The target is the SSCRP protein from leotiomyceta.

Target sequence: MKTFTITTSLALLVATISAAPSSKRQFDVSVTFNGADGASYFQAFPADDSVQPITNPLSVSSISSPGGGFCSFFGADGSETVVIGDETSIVAPPQVQVSGSCQTE

Starting nanobody, numbered sequentially along the chain: QVQLVESGGGLVQAGGSLRLSCVVSGSIASSYIMGWYRQAPGKQRELVAAIVGSGEAYYVDSVKGRFTISKDNAKKTVYLQMNSLKPEDTADYFCNLRQELGDEIKVWGQGTQVTVSS

Modelled complex:
């Protein structure tokens, strides 16, 4: 028995998919990637632990999140960066980021 | 392929200490992030601490100063040293591995129970 389901409205879901509203899976964390001399870009990550490519070529020195999530990022030269909540984490050494994911806190 | 096995949980009085271990079997990439999560009854699983392949550690505010995540590359083991334990730390503790590249792999262990009595 087990597995109860996450309910969502509307499609009148069977027990296997409890119909959590798609908005829960589409909550986004708007992450800011900071480079040298004030350069920056941002990218939204759905808070569903899905991996998203990052294609911006800016060399990133730090990564900032507004909170609501726990995010992790991999850089082109092997950096591994974690940002928990409303924080900023250093990318050392500075480098281009190539993928990331976020999940709810 | 890759498997994680936690150990070290148990019953301890408030103020006590425990050390959890997570042994990794199988081949892992050079870039990875490992973490400890916990889940109390009726609550969602939450992050506790993370450590990256280079050794840098990250903590949630509720455990800073009390918990230390570390790793031993030779033993393919990640540790969570838990000091000054509180009843609020009672939970199932899970190890997690995330790897970059080609196919970002997410692996969970089976968990180890920590119970802190007052």
């Amino acid at each position: 028995m087990k597995t109860f389901t996450i309910t969502t409205s509307l499609a009148l879901l069977v027990a296997t998919i409890s119909a959590a509203p798609s908005s829960k899976r589409q909550f986004d964390v708007s992450v800011t990637f900071n480079g040298a001399d004030g350069a920056s870009y941002f990218q939204a990550f759905p808070a569903d632990d899905s991996v998203q490519p990052i294609t911006n070529p800016l060399s990133v020195s730090s990564i900032s999140s507004p909170g609501g999530g726990f995010c992790s990022f991999f850089g082109a030269d092997g950096s591994e960066t974690v940002v928990i909540g409303d924080e900023t984490s250093i990318v050392a050494p500075p480098q281009v980021q190539v993928s990331g994911s976020c999940q709810t806190e | 392929q890759v498997q994680l096995v936690e150990s070290g949980g148990g019953l301890v009085q408030a103020g006590g200490s425990l050390r959890l271990s997570c042994v990794v079997s199988g081949s892992i990439a050079s870039s990875y992030i490992m973490g400890w999560y916990r889940q109390a009854p009726g609550k969602q699983r939450e992050l506790v601490a993370a450590i990256v392949g280079s050794g840098e550690a990250y903590y949630v505010d509720s455990v800073k100063g009390r918990f230390t995540i570390s790793k031993d590359n030779a033993k393919k083991t990640v540790y969570l040293q838990m000091n000054s334990l509180k009843p609020e730390d009672t939970a199932d503790y899970f190890c997690n591995l995330r790897q970059e590249l080609g196919d970002e792999i997410k692996v969970w262990g089976q968990g180890t129970q920590v119970t802190v009595s007052s």

All structures and binding changes described here are computed predictions, not measurements.

## Variant 1: CDR2 and CDR3

The first variant carries Val52Thr/Gly53Ser/Glu104Gly. In the starting nanobody, Val52 rests against target Glu80, the Gly53 backbone hydrogen-bonds to that residue, and Glu104 lies against target Val51. The combination is predicted to diminish binding and is set aside. Thr52 and Ser53 still engage target Glu80, but Gly104 almost loses target Val51 and the binder shifts. No single mutation can be blamed.

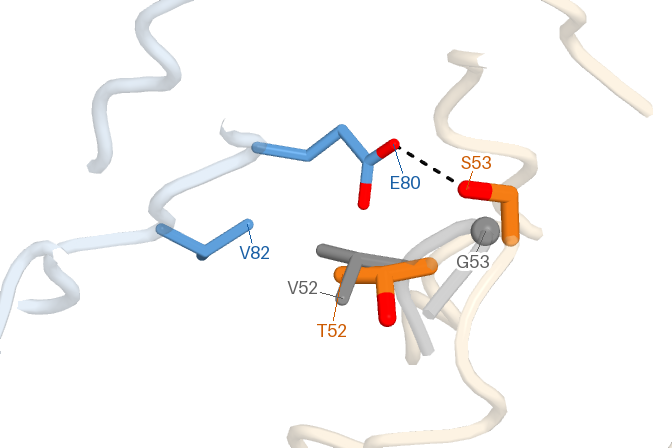
Val52Thr and Gly53Ser beside target Glu80 and Val82, with old side chains gray, new ones orange and target residues blue. These views use one predicted model apiece and draw its polar contacts as dashes; some don't hold up in repeat predictions, and the text doesn't count them.

## Variant 2: position 98

Arg98Phe replaces a CDR3 arginine that forms a salt bridge with target Asp49, touches target Phe74 and hydrogen-bonds to target Ser101. It is predicted to boost binding, giving the best design so far. In a shifted pose, Phe98 contacts target Val51, Ser72, Phe74 and Ser101, while binder Lys106 gains contacts with target Val51 and Ser101. This uncharged patch probably suits an aromatic ring better than a charged group, which is costly to strip of water.

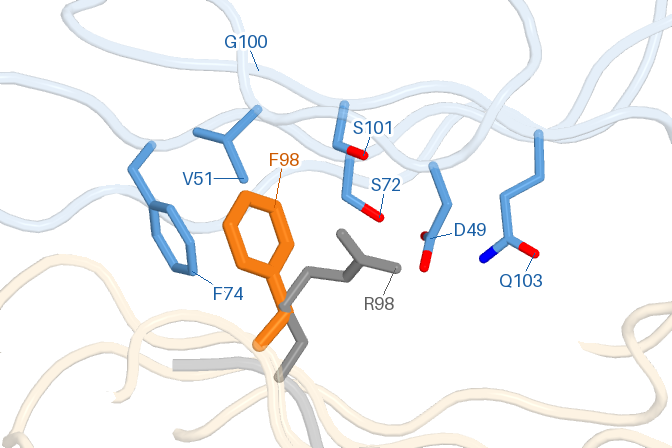
Arg98Phe among target Asp49, Val51, Ser72, Phe74 and Ser101.

## Variant 3: position 99

Gln99Phe alters the next CDR3 residue, which only grazes target Phe74. The mutation is predicted to diminish binding sharply, so glutamine stays. The new ring engages target Phe74 no more closely, and the contacts do not explain the loss.

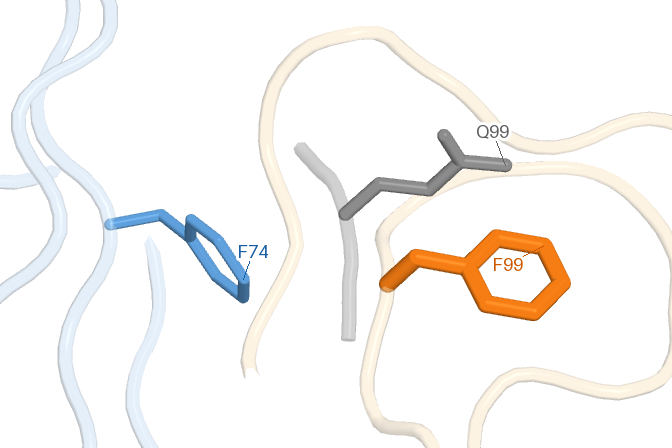
Gln99Phe near target Phe74.

## Variant 4: CDR1 and CDR2

Ser30Thr/Tyr58Trp/Tyr59Ser changes Tyr58, which leans on target Val82, along with Ser30 and Tyr59, which brush target Glu80 and Ile84 respectively. Together these are predicted to diminish binding, and none is kept. Trp58 reaches both target Val82 and Ile84, but Ser59 makes no lasting contact and binder Ser31 leaves target Phe74. The individual effects cannot be separated.

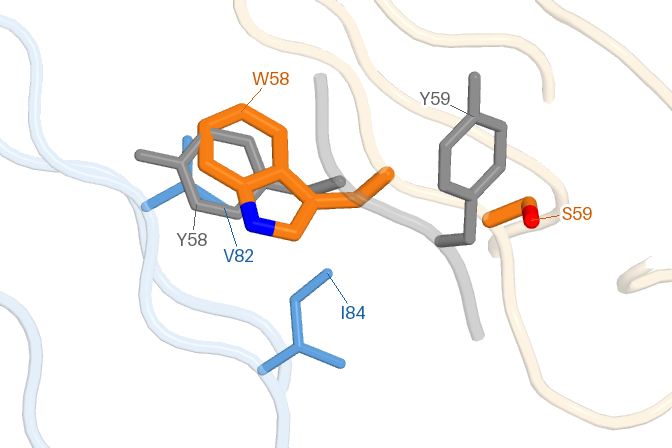
Tyr58Trp and Tyr59Ser beside target Val82 and Ile84.

## Variant 5: position 106

Lys106Leu removes a CDR3 lysine that forms a salt bridge with target Asp49, hydrogen-bonds to that residue's backbone and to target Ser101, and touches target Val51. Predicted binding is greatly diminished, and lysine is retained. The variant cannot be placed reliably on the target, so its contacts are unknown. Plausibly, leucine deprives the binder of its remaining charge pairing with target Asp49.

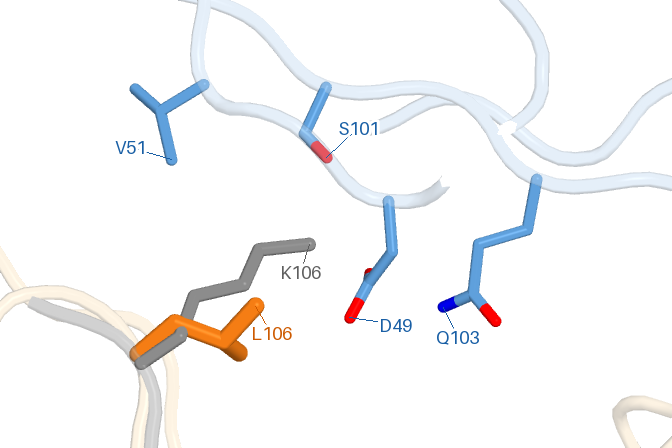
Lys106Leu, overlaid on the earlier design's pose, with target Asp49, Val51 and Ser101.

## Variant 6: CDR2 and position 106

Gly53Ser/Tyr58His/Lys106Met changes the same lysine, together with Gly53, whose backbone bonds to target Glu80, and Tyr58, which contacts target Val82. This set is predicted to diminish binding severely and is dropped. Ser53 and His58 keep their partners, whereas Met106 retains only target Val51. The lost salt bridge is the likeliest cause, in line with Lys106Leu, although the other mutations may contribute.

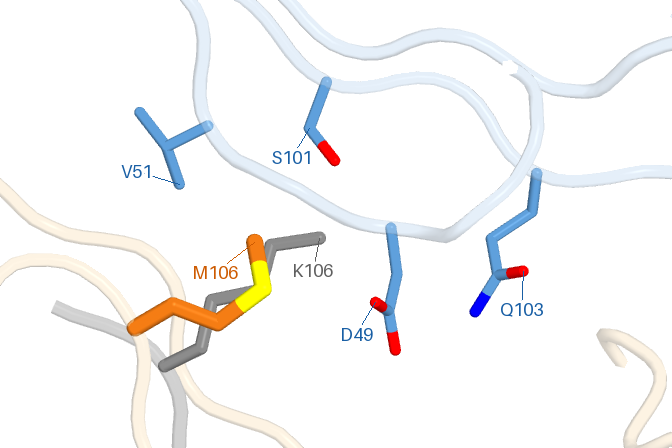
Lys106Met with target Asp49, Val51 and Ser101.

## Variant 7: position 54

Ser54Gly trims a CDR2 residue whose backbone hydrogen-bonds to target Glu80. Predicted binding is essentially unchanged, and serine stays. Glycine makes the same bond, suggesting that the side chain matters little here.

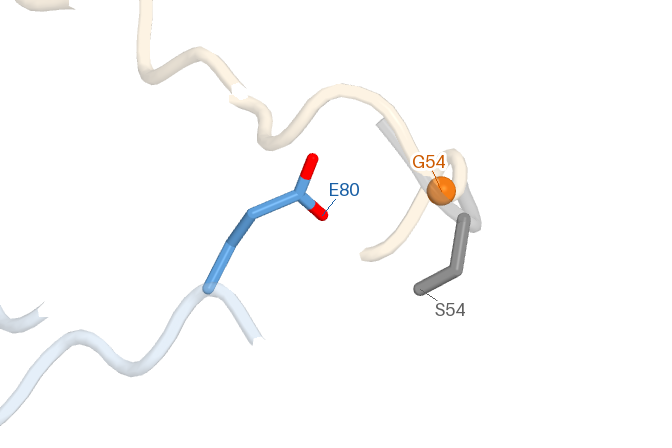
Ser54Gly beside target Glu80.

## Variant 8: CDR2 and position 100

In Glu56Lys/Tyr58Val/Glu100Gly, the original Glu56 has no consistent partner, Tyr58 contacts target Val82, and Glu100 lies against target Phe74. The combination is predicted to boost binding, and all three mutations are carried forward. Val58 spans target Val82 and Ile84, Gly100 scarcely meets target Phe74, and Lys56 remains unengaged. Binder Ala50, Val52 and Glu104 gain contacts with target Phe70, Val82 and Ser99 respectively. Smaller side chains may let the surfaces settle together, though this variant cannot apportion the credit.

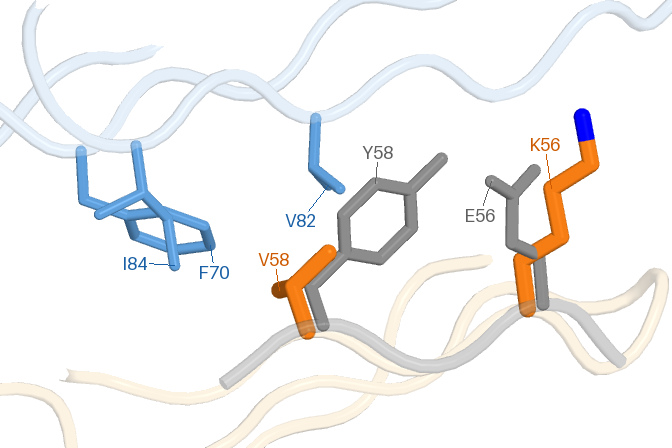
Tyr58Val and Glu56Lys with target Phe70, Val82 and Ile84.

## Variant 9: position 58

Val58Ala shortens the side chain now spanning target Val82 and Ile84. The change is predicted to diminish binding, so valine remains. Alanine hardly reaches either residue, and binder Ala50 and Val52 lose their recently gained contacts. A methyl group appears too small to cover this hydrophobic surface.

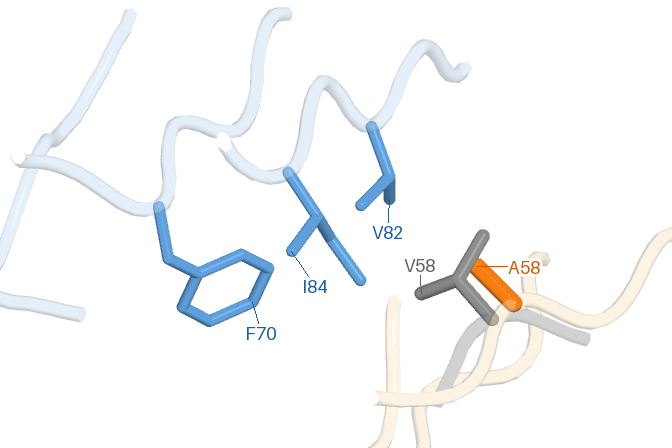
Val58Ala facing target Phe70, Val82 and Ile84.

## Variant 10: arginine at position 32

Tyr32Arg alters a CDR1 residue that hydrogen-bonds to target Glu80 through its backbone. Arginine is predicted to diminish binding and is not adopted. The backbone bond survives, while binder Ser54, Val58 and Glu104 lose interactions with target Glu80, Ile84 and Ser99 respectively. The effect may be indirect, since the contact at position 32 does not account for it.

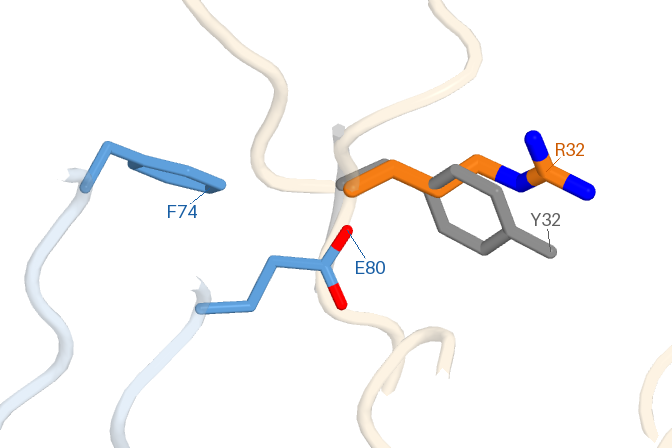
Tyr32Arg near target Phe74 and Glu80.

## Variant 11: isoleucine at position 104

Glu104Ile replaces a CDR3 glutamate that now touches and hydrogen-bonds to target Ser99. Predicted to boost binding, this variant becomes the best design so far. Ile104 settles against target Val51, and the backbone of binder Gly100 takes over the bond to target Ser99. Binder Lys106 loses its hydrogen bonds but keeps its salt bridge. Isoleucine's particular shape may fit the target valine while letting the loop sit more favorably.

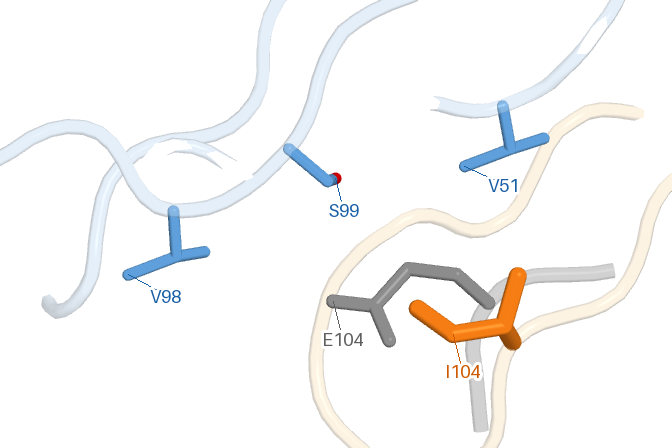
Glu104Ile with target Val51, Val98 and Ser99.

## Variant 12: glutamate at position 100

Gly100Glu restores the starting residue where the glycine backbone bonds to target Ser99. The reversion is predicted to diminish binding strongly, so glycine is kept. Glu100 contacts target Phe74 and hydrogen-bonds to target Ser99, but binder Phe98 and Leu101 lose target Gly100 and Ala76 respectively. A side chain here probably displaces neighboring parts of CDR3, which suggests that Glu100Gly contributed to the gain in variant 8.

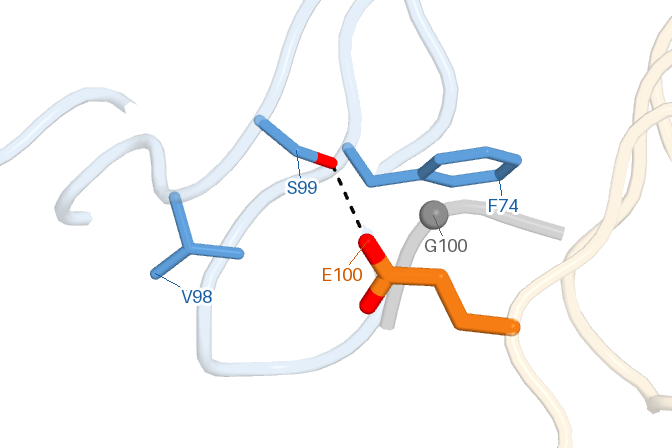
Gly100Glu beside target Phe74, Val98 and Ser99.

## Variant 13: asparagine at position 32

Tyr32Asn puts a small polar residue in place of the tyrosine whose backbone bonds to target Glu80. Binding is predicted to hold steady, and tyrosine is retained. Asn32 preserves that bond, so the ring seems dispensable. Binder Ser54 loses its hydrogen bonds to target Glu80 at no evident cost.

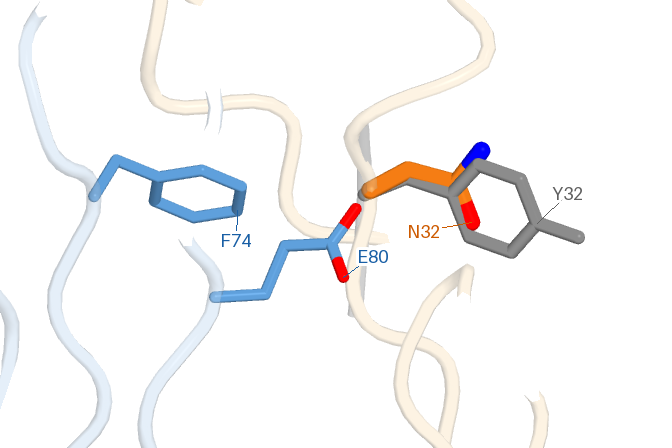
Tyr32Asn near target Phe74 and Glu80.

## Variant 14: position 33

Ile33Tyr enlarges a CDR1 residue nestled among target Ser72, Phe74, Glu80 and Val82. It is predicted to diminish binding greatly and is discarded. Tyr33 gives up these partners and meets target Phe70 instead. The long ring probably cannot fit the space that the compact isoleucine fills.

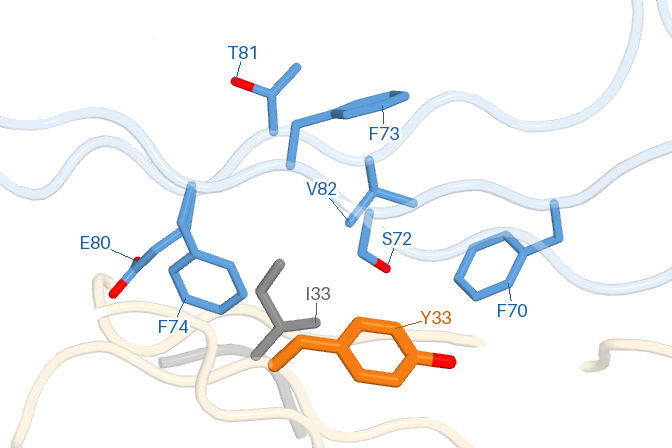
Ile33Tyr among target Phe70, Ser72, Phe74, Glu80 and Val82.

## Variant 15: position 59

Tyr59His changes a CDR2 residue in only glancing contact with target Ile84. No appreciable change in binding is predicted, and the best design so far stands. His59 has no persistent target partner, as would suit a peripheral position.

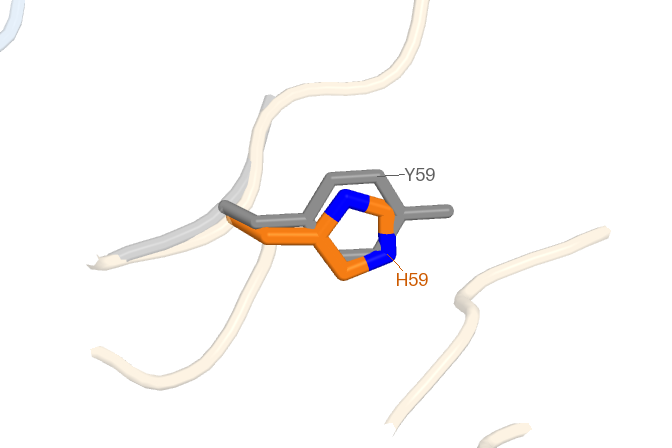
Tyr59His, with no target residue near enough to draw.

## Variant 16: phenylalanine at position 100

Gly100Phe adds an aromatic ring where the binder backbone bonds to target Ser99. Modelled binding is sharply diminished, and glycine again stays. Phe100 lies against target Phe74, but the backbone bond disappears, and binder Phe98 and Leu101 lose the same contacts as with glutamate. Similar penalties for charged and nonpolar residues point to limited room or a need for glycine's backbone flexibility.

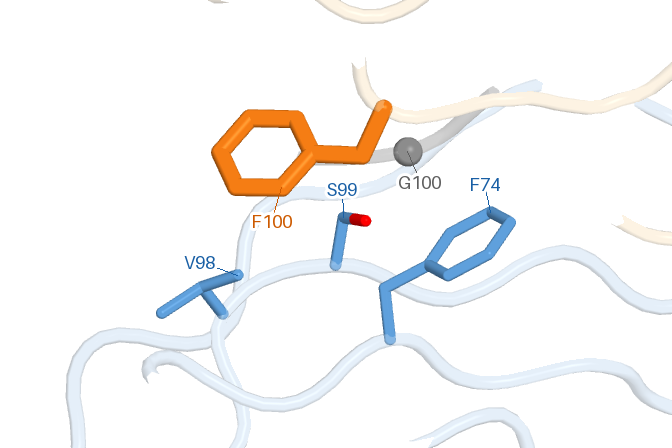
Gly100Phe beside target Phe74, Val98 and Ser99.

## Variant 17: leucine at position 32

Tyr32Leu substitutes an aliphatic residue for the tyrosine linked by its backbone to target Glu80. Predicted binding stays about level, and the mutation is not carried forward. The backbone bond persists, although binder Ser31 leaves target Gly78 and binder Ser54 again releases target Glu80. Those lost contacts appear to be of minor importance.

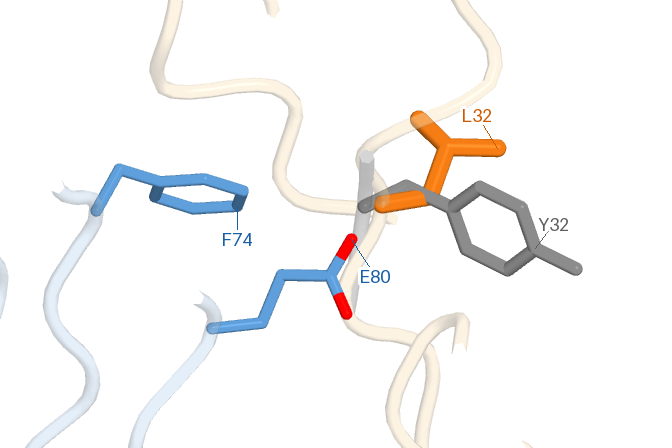
Tyr32Leu near target Phe74 and Glu80.

## Variant 18: around target Glu80

Tyr32Asn/Val52Thr/Ser54Pro alters residues surrounding target Glu80: Tyr32 and Ser54 hydrogen-bond to it, and Val52 rests against it. The set is predicted to leave binding much as it was and is not adopted. Asn32 and Pro54 now only skim target Glu80, while Thr52 contacts both it and target Val82. Either the lost bonds contribute little or the added packing offsets them.

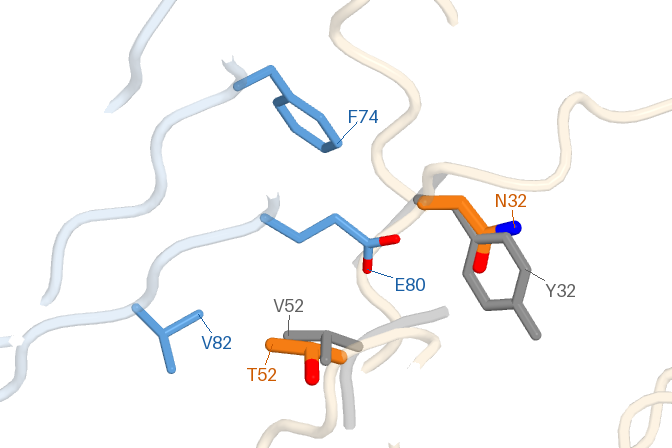
Val52Thr and Tyr32Asn with target Phe74, Glu80 and Val82.

## Variant 19: leucine at position 104

Ile104Leu exchanges the residue lying against target Val51 for its isomer. The exchange is predicted to diminish binding steeply, so isoleucine is retained. Leu104 still touches target Val51, while binder Lys106 regains a hydrogen bond to target Ser101 and binder Ser54 loses one to target Glu80. These contacts do not explain so large a loss, although isoleucine's branching next to the backbone may help shape the loop.

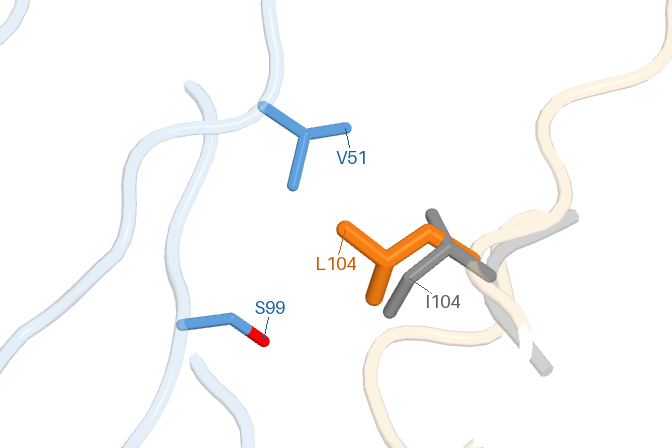
Ile104Leu with target Val51 and Ser99, the earlier binder overlaid on the new pose.

## What the predictions favor

The best design overall is variant 11, which carries Glu56Lys/Tyr58Val/Arg98Phe/Glu100Gly/Glu104Ile. Together these mutations are predicted to boost binding greatly over the starting nanobody.

Final sequence: QVQLVESGGGLVQAGGSLRLSCVVSGSIASSYIMGWYRQAPGKQRELVAAIVGSGKAVYVDSVKGRFTISKDNAKKTVYLQMNSLKPEDTADYFCNLFQGLGDIIKVWGQGTQVTVSS

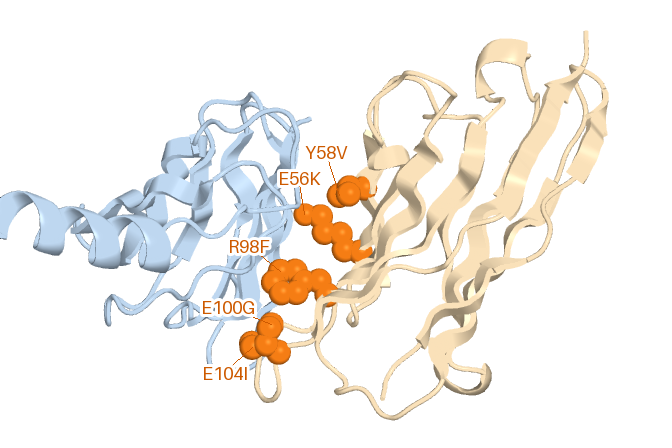
The final complex, with the target pale blue, the binder pale orange and side chains that differ from the start as orange spheres.

The predictions favor a binder that covers the target's strands with closely fitted nonpolar side chains. These are a compact isoleucine at position 33 against target Phe74 and Val82, a phenylalanine at 98 spanning target Val51 and Phe74, a valine at 58 over target Val82 and Ile84, and an isoleucine at 104 on target Val51. Glycine is preferred at binder position 100, where the backbone meets target Ser99, and a positively charged lysine at 106, opposite target Asp49. Framework residues Tyr37, Leu47 and Trp108 also line the interface, but their importance is untested.

CDR1 and CDR2 hydrogen-bond to target Glu80 largely through backbone atoms, which may explain the latitude at binder positions 32 and 54. Peripheral position 59 likewise accepts histidine. The predictions disfavor arginine at 32, a bulky ring at 33, alanine at 58, large side chains at 100, leucine at 104 and uncharged replacements at 106. Added hydrophobicity is thus expected to help only where the shape fits and the salt bridge to target Asp49 is preserved.